# Nanobody variants against an acyl carrier protein

The target is the acyl carrier protein of Sulfuricurvum sp.

Target sequence: MTKQDLITEIEDILQVDEGSLNEETALASLEDWDSLAFISIIALFDKKLSKKVSLDELKQCQSVGDIIALSGI

Starting nanobody, numbered sequentially along the chain: QVQLQESGGGLVQAGDSLRLSCTTSGSISSDYIMGWFRQAPGEEREFGASILGDDLTLYADSVKGRFTISRDNAKNTVYLQMNSLKAEDTAVYYCAAFRLRRRSSGESKVYWGQGTQVTVSS

A model of the two together, with the target as the first chain:
Amino acid sequence: MTKQDLITEIEDILQVDEGSLNEETALASLEDWDSLAFISIIALFDKKLSKKVSLDELKQCQSVGDIIALSGI
Amino acid sequence: QVQLQESGGGLVQAGDSLRLSCTTSGSISSDYIMGWFRQAPGEEREFGASILGDDLTLYADSVKGRFTISRDNAKNTVYLQMNSLKAEDTAVYYCAAFRLRRRSSGESKVYWGQGTQVTVSS
């Protein structure tokens, strides 16, 4: 999985258009950055990356790039 | 369309246990994330616990170690076992069901129950 593939999955979870996010995008500006998004991202990391991430780690993210950094890719 | 029905709420004392149930109106697939959220008066609805498939469970820090989510797929039911209840656990508890988004479907609807009141007196 590439960084772009992960961004595309995040776009789907956040219900935004494909290609609309980049690493600099502020998560606070996105309406659907909420508990359901956190749960969906945790499931994505577990199923697709075999990586565990916590709710607290996601809550501390400020940008899409911070989510990418948590993935380690 | 999925319909959710919560039950098991009530008035209890601090330190007590209570078990909530959420029954769906149809079969739930292993692709559904089932969860419990709660809302205290004047506050936003907050995440409590969720389960995907048989064993991927997540808990909010405020309930971790005290609450246990489980499911019985034969009964289309999800349970929330709540132990060591505190006054701050007082809220309306909502069952929720949602699927991980899939590229081809585009469907991401969240199904909510009507809620069940849990009141913990000190």

All structures, and the effect of each mutation on binding, are computed rather than measured.

## Trial 1: lysine 109 to arginine

Mutating binder lysine 109 to arginine in CDR3 is predicted to be strongly beneficial. Lys109 has no stable partner. In a shifted pose, Arg109 forms salt bridges with target Asp32 and Asp34, hydrogen bonds to the Asp32 backbone and rests against Leu36. Its broad guanidinium group probably suits this pair of acids. Although binder Arg101 loses contacts, the variant becomes the reference.

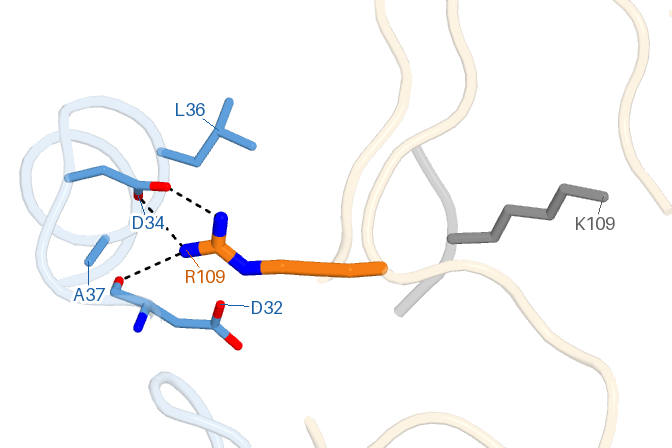
Lysine 109 (gray) to arginine (orange), with target Asp32, Asp34, Leu36 and Ala37 in blue. Throughout, dashed lines are the polar contacts of just the one model drawn; the discussion ignores those that don't recur across predictions.

## Trial 2: leucine 56 to glutamate, arginine 99 to threonine

With leucine 56 to glutamate in CDR2 and arginine 99 to threonine in CDR3, the modelled interface deteriorates sharply. Leu56 lies against target Ala43 and Asp46, whereas Glu56 pairs with target Lys52 but brings negative charge near Asp46. Thr99 loses a marginal contact with target Ser40, and the pose moves. Repulsion may contribute, but neither mutation is isolated.

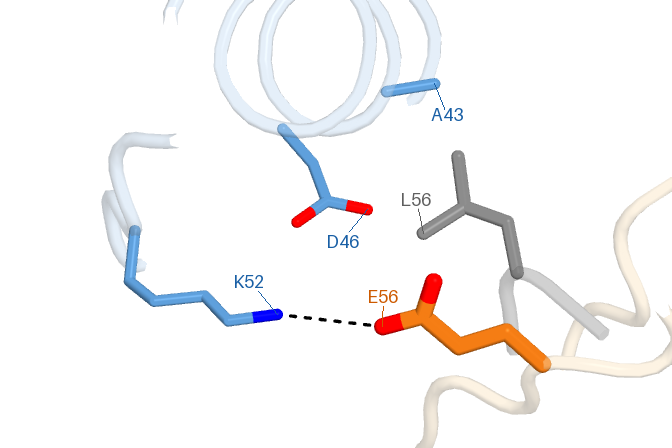
Leucine 56 to glutamate, with target Ala43, Asp46 and Lys52.

## Trial 3: glycine 53 to serine

Changing glycine 53 to serine in CDR2 is predicted to be neutral. Neither residue engages the target consistently. Binder Leu52 gains contacts with target Ile39, Ile42 and Ala43, while binder Leu56 leaves Ala43 and binder Arg102 loses a hydrogen bond. These changes may offset each other, and the reference stands.

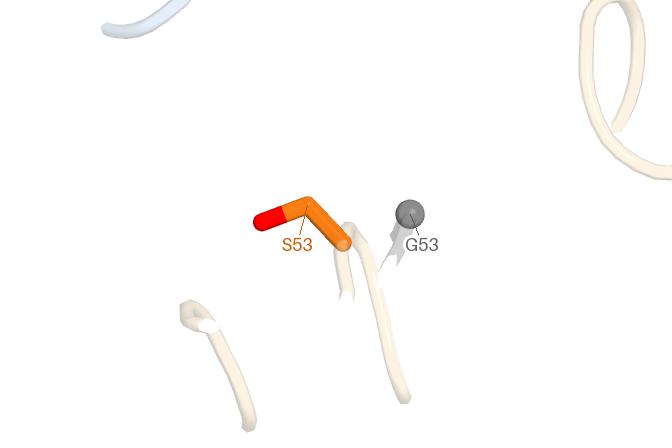
Glycine 53 to serine, with the old binder superimposed on the new pose.

## Trial 4: phenylalanine 98 to aspartate

Mutating phenylalanine 98 to aspartate in CDR3 is predicted to be severely deleterious. Phe98 covers target Leu36 and Ile39, a hydrophobic patch where burying a charge would probably be costly. The variant cannot be placed reliably on the target, so its contacts are unknown.

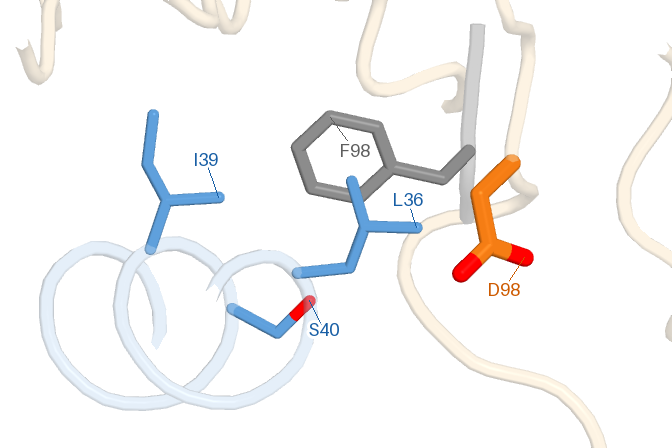
Phenylalanine 98 to aspartate, with target Leu36, Ile39 and Ser40.

## Trial 5: leucine 56 to tryptophan, arginine 109 to tyrosine

Combining leucine 56 to tryptophan with arginine 109 to tyrosine sends computed binding down steeply. Trp56 reaches target Ile42, Asp46 and Lys52. Tyr109 hydrogen bonds to target Gln15, but the salt bridges to Asp32 and Asp34 are gone. Their loss is a plausible cause, though this trial cannot separate the mutations.

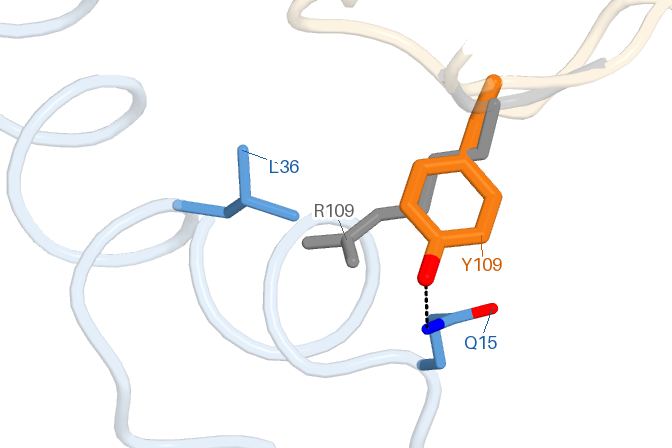
Arginine 109 to tyrosine near target Gln15 and Leu36, with the old binder overlaid on the new pose.

## Trial 6: phenylalanine 98 to leucine, arginine 102 to proline

Two CDR3 mutations, phenylalanine 98 to leucine and arginine 102 to proline, leave computed binding about level. Leu98 still meets target Leu36 and Ile39, suggesting that an aromatic ring is unnecessary. Pro102 gives up a salt bridge to target Asp12 and a hydrogen bond to the Val16 backbone. One mutation could mask the other, and neither is kept.

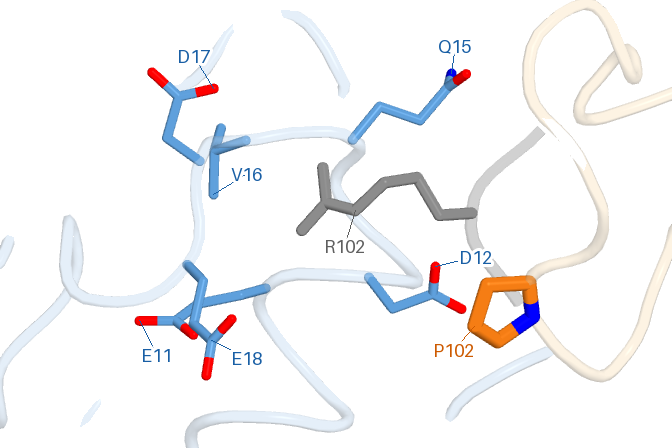
Arginine 102 to proline, with target residues including Asp12, Gln15 and Val16.

## Trial 7: arginine 109 to tyrosine

On its own, arginine 109 to tyrosine underperforms in silico by a wide margin. The network with target Asp32, Asp34 and Leu36 disappears, and Tyr109 finds no lasting partner. Binder Arg102 also loses its salt bridge to target Asp12. The tyrosine could therefore account for trial 5, leaving the effect of Trp56 unresolved.

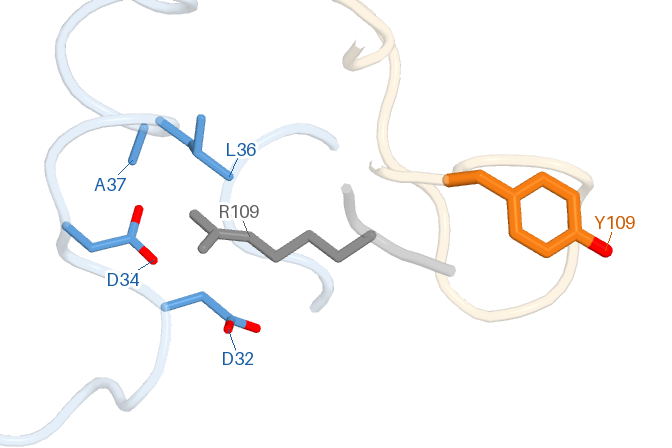
Arginine 109 to tyrosine, with target Asp32, Asp34, Leu36 and Ala37.

## Trial 8: leucine 58 to tryptophan

Computed binding goes down on mutating leucine 58 to tryptophan in CDR2. Leu58 sits against target Ile39 and Ile42. Trp58 keeps Ile42, adds Ala43 and hydrogen bonds to Asp46, but leaves Ile39. Binder Leu56 loses its own contacts with target Ala43 and Asp46, so the larger ring appears to displace a neighbour.

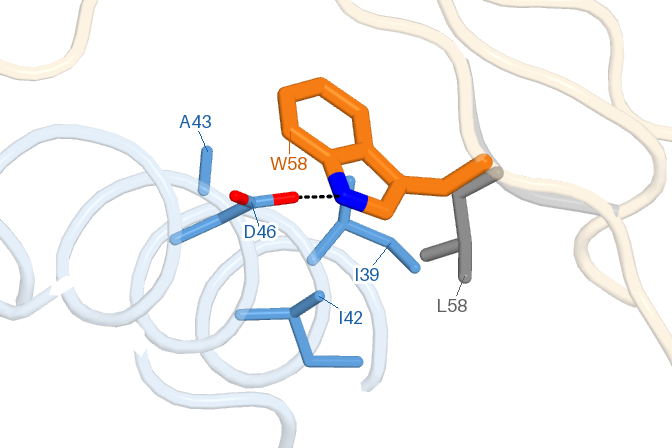
Leucine 58 to tryptophan, with target Ile39, Ile42, Ala43 and Asp46.

## Trial 9: leucine 100 to valine

Shortening leucine 100 to valine in CDR3 is predicted to be deleterious. Its contact moves from target Ser40 to Ala43. Binder Arg101 gains a salt bridge to target Glu9, but binder Arg102 loses one to Asp12, and binder Arg109 loses its hydrogen bond to the Asp32 backbone. The cost may lie in this rearrangement along the loop.

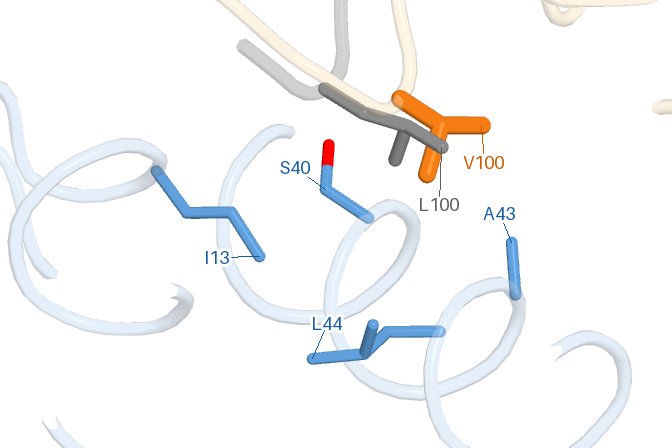
Leucine 100 to valine, with target Ile13, Ser40, Ala43 and Leu44.

## Trial 10: arginine 103 to serine

The modelled interface deteriorates with arginine 103 to serine in CDR3. Arg103 lies against target Gln15, whereas Ser103 makes no persistent contact and binder Arg102 takes up Gln15 instead. Losing a positive charge near an acidic surface may explain the decline.

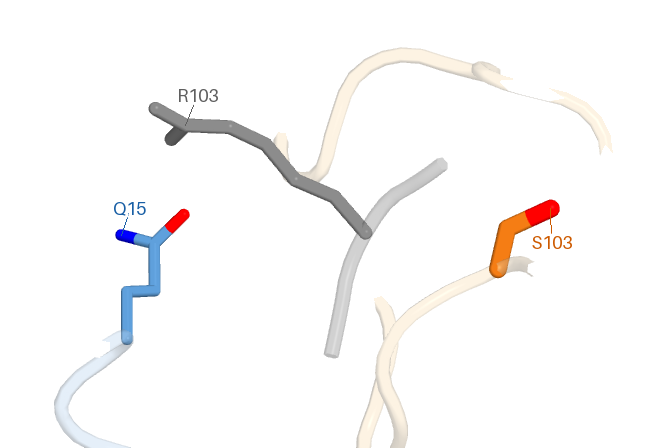
Arginine 103 to serine, with target Gln15.

## Trial 11: phenylalanine 98 to tyrosine

Changing phenylalanine 98 to tyrosine is predicted to be strongly deleterious. The ring still meets target Leu36 and Ile39, but binder Ile33 loses target Ile39 and binder Leu56 loses target Ala43. The added hydroxyl probably fits poorly in this nonpolar site and disturbs the surrounding packing.

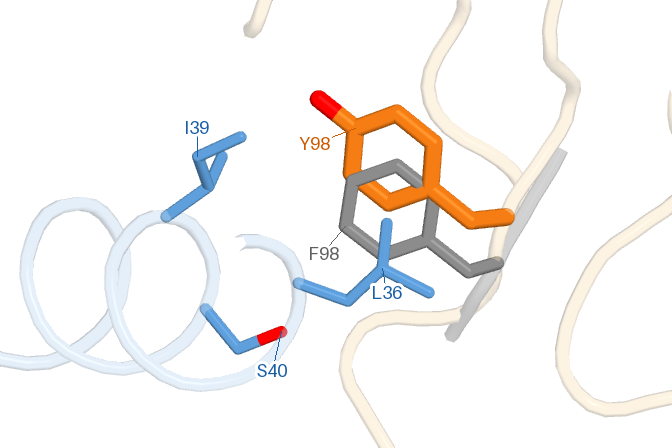
Phenylalanine 98 to tyrosine, with target Leu36, Ile39 and Ser40.

## Trial 12: phenylalanine 98 to isoleucine

Changing phenylalanine 98 to isoleucine improves the modelled interface. Ile98 retains target Leu36 and Ile39, and binder Ile33 gains target Ala43, although binder Leu100 and Arg102 give up contacts. A compact, nonpolar side chain may let the surfaces fit more closely. This variant, which also carries Arg109, becomes the reference.

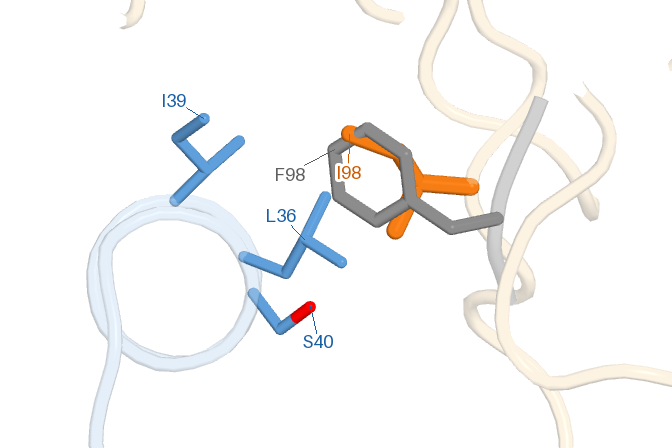
Phenylalanine 98 to isoleucine, with target Leu36, Ile39 and Ser40.

## Trial 13: arginine 109 to asparagine

With arginine 109 to asparagine, computed binding goes down. Asn109 only grazes target Asp12 and Gln15, and the contacts with Asp32, Asp34 and Leu36 are lost. A short, neutral amide apparently cannot replace the reach and charge of arginine.

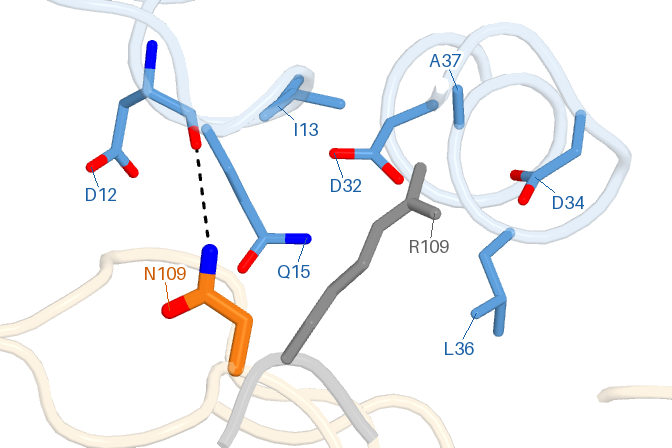
Arginine 109 to asparagine, with target residues including Asp12, Gln15, Asp32 and Asp34.

## Trial 14: arginine 102 to lysine, arginine 109 to leucine

The variant pairing arginine 102 to lysine with arginine 109 to leucine underperforms in silico. Lys102 has only slight contact with target Asp12, and Leu109 keeps target Gln15 alone. The missing salt bridges to target Asp32 and Asp34 are the likelier cause, given the earlier results, but Lys102 may contribute.

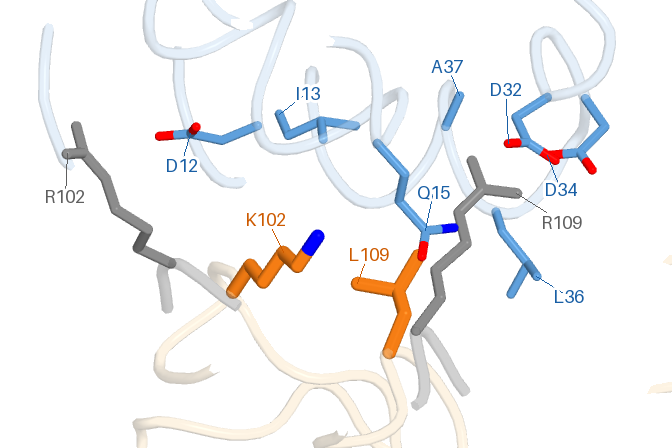
Arginine 102 to lysine and arginine 109 to leucine, with target residues including Asp12, Gln15, Asp32 and Asp34.

## Trial 15: leucine 52 to valine

Mutating leucine 52 to valine in CDR2 is predicted to be neutral. Both side chains merely brush target Ala43, and no other contacts change, consistent with a peripheral position. The reference keeps Leu52.

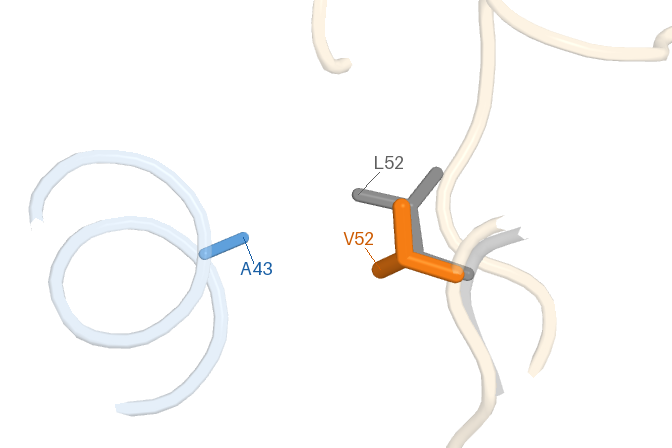
Leucine 52 to valine, with target Ala43.

## Trial 16: valine 110 to phenylalanine

On enlarging valine 110 to phenylalanine in CDR3, the modelled interface deteriorates. Both residues contact target Leu36, but binder Arg109 now leaves Leu36 and gains a hydrogen bond to target Ser40. The ring may crowd the arginine out of its preferred position.

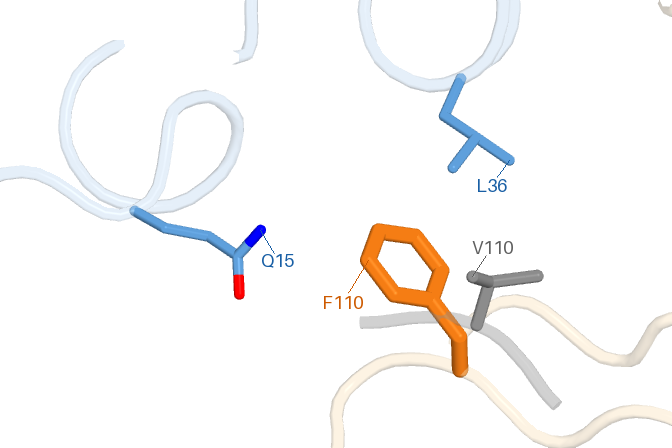
Valine 110 to phenylalanine, with target Gln15 and Leu36.

## Trial 17: arginine 103 to leucine

Arginine 103 to leucine is predicted to be deleterious. Either residue only skims target Asp12 and Gln15, so the contacts do not explain the result. As with Ser103 in the binder, weaker long-range attraction to the acidic target is a possibility.

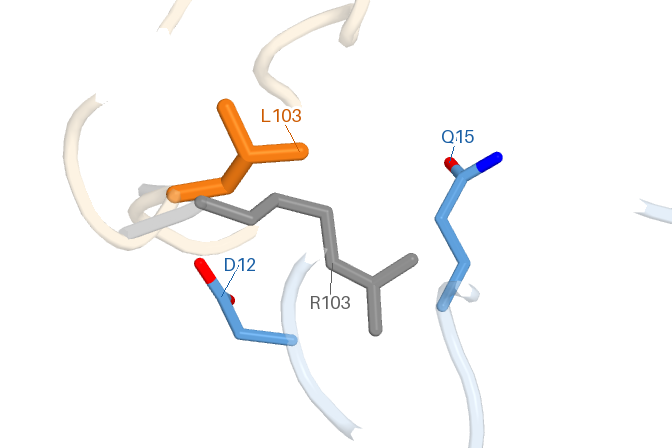
Arginine 103 to leucine, with target Asp12 and Gln15.

## Trial 18: arginine 99 to tyrosine, arginine 102 to asparagine

Together, arginine 99 to tyrosine and arginine 102 to asparagine bring computed binding down. In the reference, Arg99 forms a salt bridge with target Asp12, and Arg102 rests against the same residue. Tyr99 disengages and Asn102 retains little contact. Binder Arg103 takes over the salt bridge, apparently without making up for the lost charges. Neither mutation can be singled out.

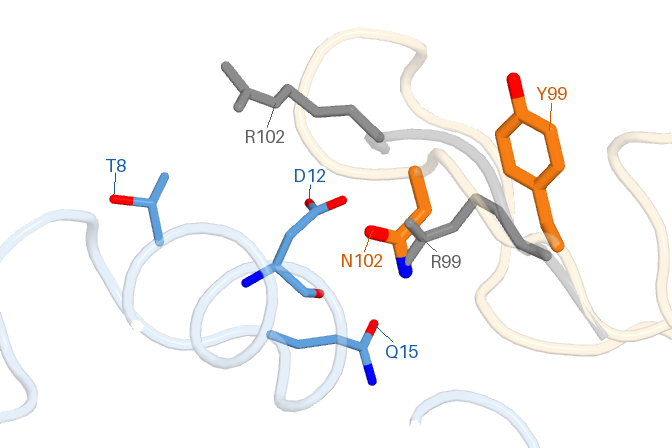
Arginine 99 to tyrosine and arginine 102 to asparagine, with target Thr8, Asp12 and Gln15.

## Trial 19: leucine 52 to valine, glycine 53 to serine

The variant pairing leucine 52 to valine with glycine 53 to serine outperforms the reference in silico and replaces it. Val52 now settles against target Ala43, which binder Leu56 releases, and Ser53 lightly contacts target Asp46. Each mutation is neutral alone, which suggests cooperation, although the serine's separate trial uses the earlier reference with Phe98.

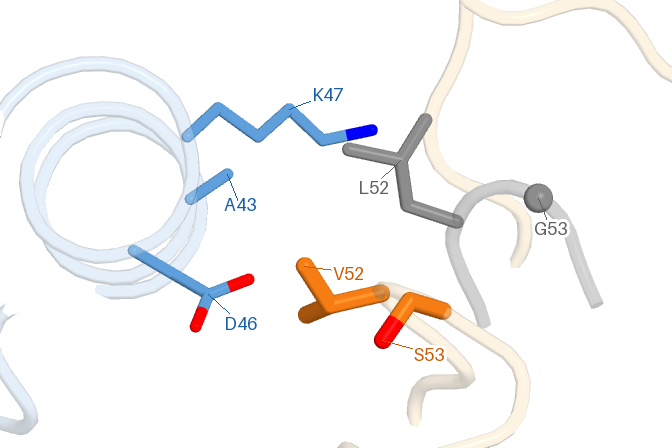
Leucine 52 to valine and glycine 53 to serine, with target Ala43, Asp46 and Lys47.

## The design with Val52, Ser53, Ile98 and Arg109

The highest-ranked design carries these four substitutions. It far outperforms the starting nanobody in silico, and its interface is predicted with confidence.

Final sequence: QVQLQESGGGLVQAGDSLRLSCTTSGSISSDYIMGWFRQAPGEEREFGASIVSDDLTLYADSVKGRFTISRDNAKNTVYLQMNSLKAEDTAVYYCAAIRLRRRSSGESRVYWGQGTQVTVSS

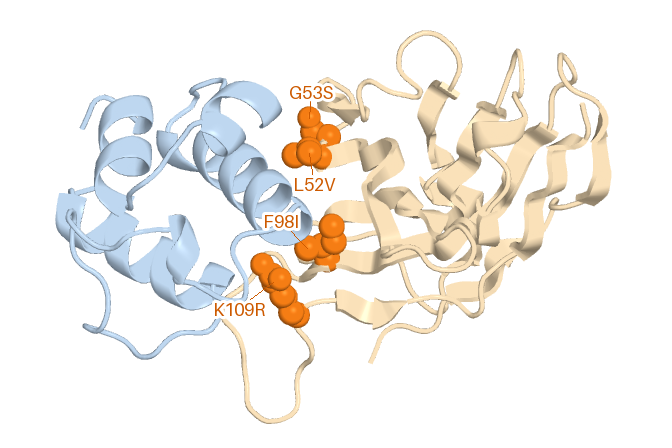
The whole complex, with the target pale blue, the binder pale orange and side chains that differ from the start as orange spheres.

The predictions favor a binder that covers the target's hydrophobic helical face, formed by Leu36, Ile39, Ile42 and Ala43, with closely fitting nonpolar side chains. Binder Ile33, Leu58, Ile98 and Val110 do this together with framework Phe37 and Phe47. Isoleucine is the preferred residue tried at position 98, and the binder's Val52 and Ser53 are favored as a pair at the edge of the patch.

Beside that face, the predictions favor positive charge in CDR3. Arginine at position 109, spanning target Asp32 and Asp34, gives the largest gain, and even lysine is no substitute. Binder Arg99, Arg102 and Arg103 face the region around target Glu9, Asp12 and Gln15, although the evidence that Arg102 is needed is weak.

The models argue against polar or charged groups at binder position 98, bulky aromatics at 58 and 110, shortening Leu100 to valine, and replacing Arg103 or Arg109. An acid at position 56, next to target Asp46, also looks unfavorable, though it appears only in a double mutant.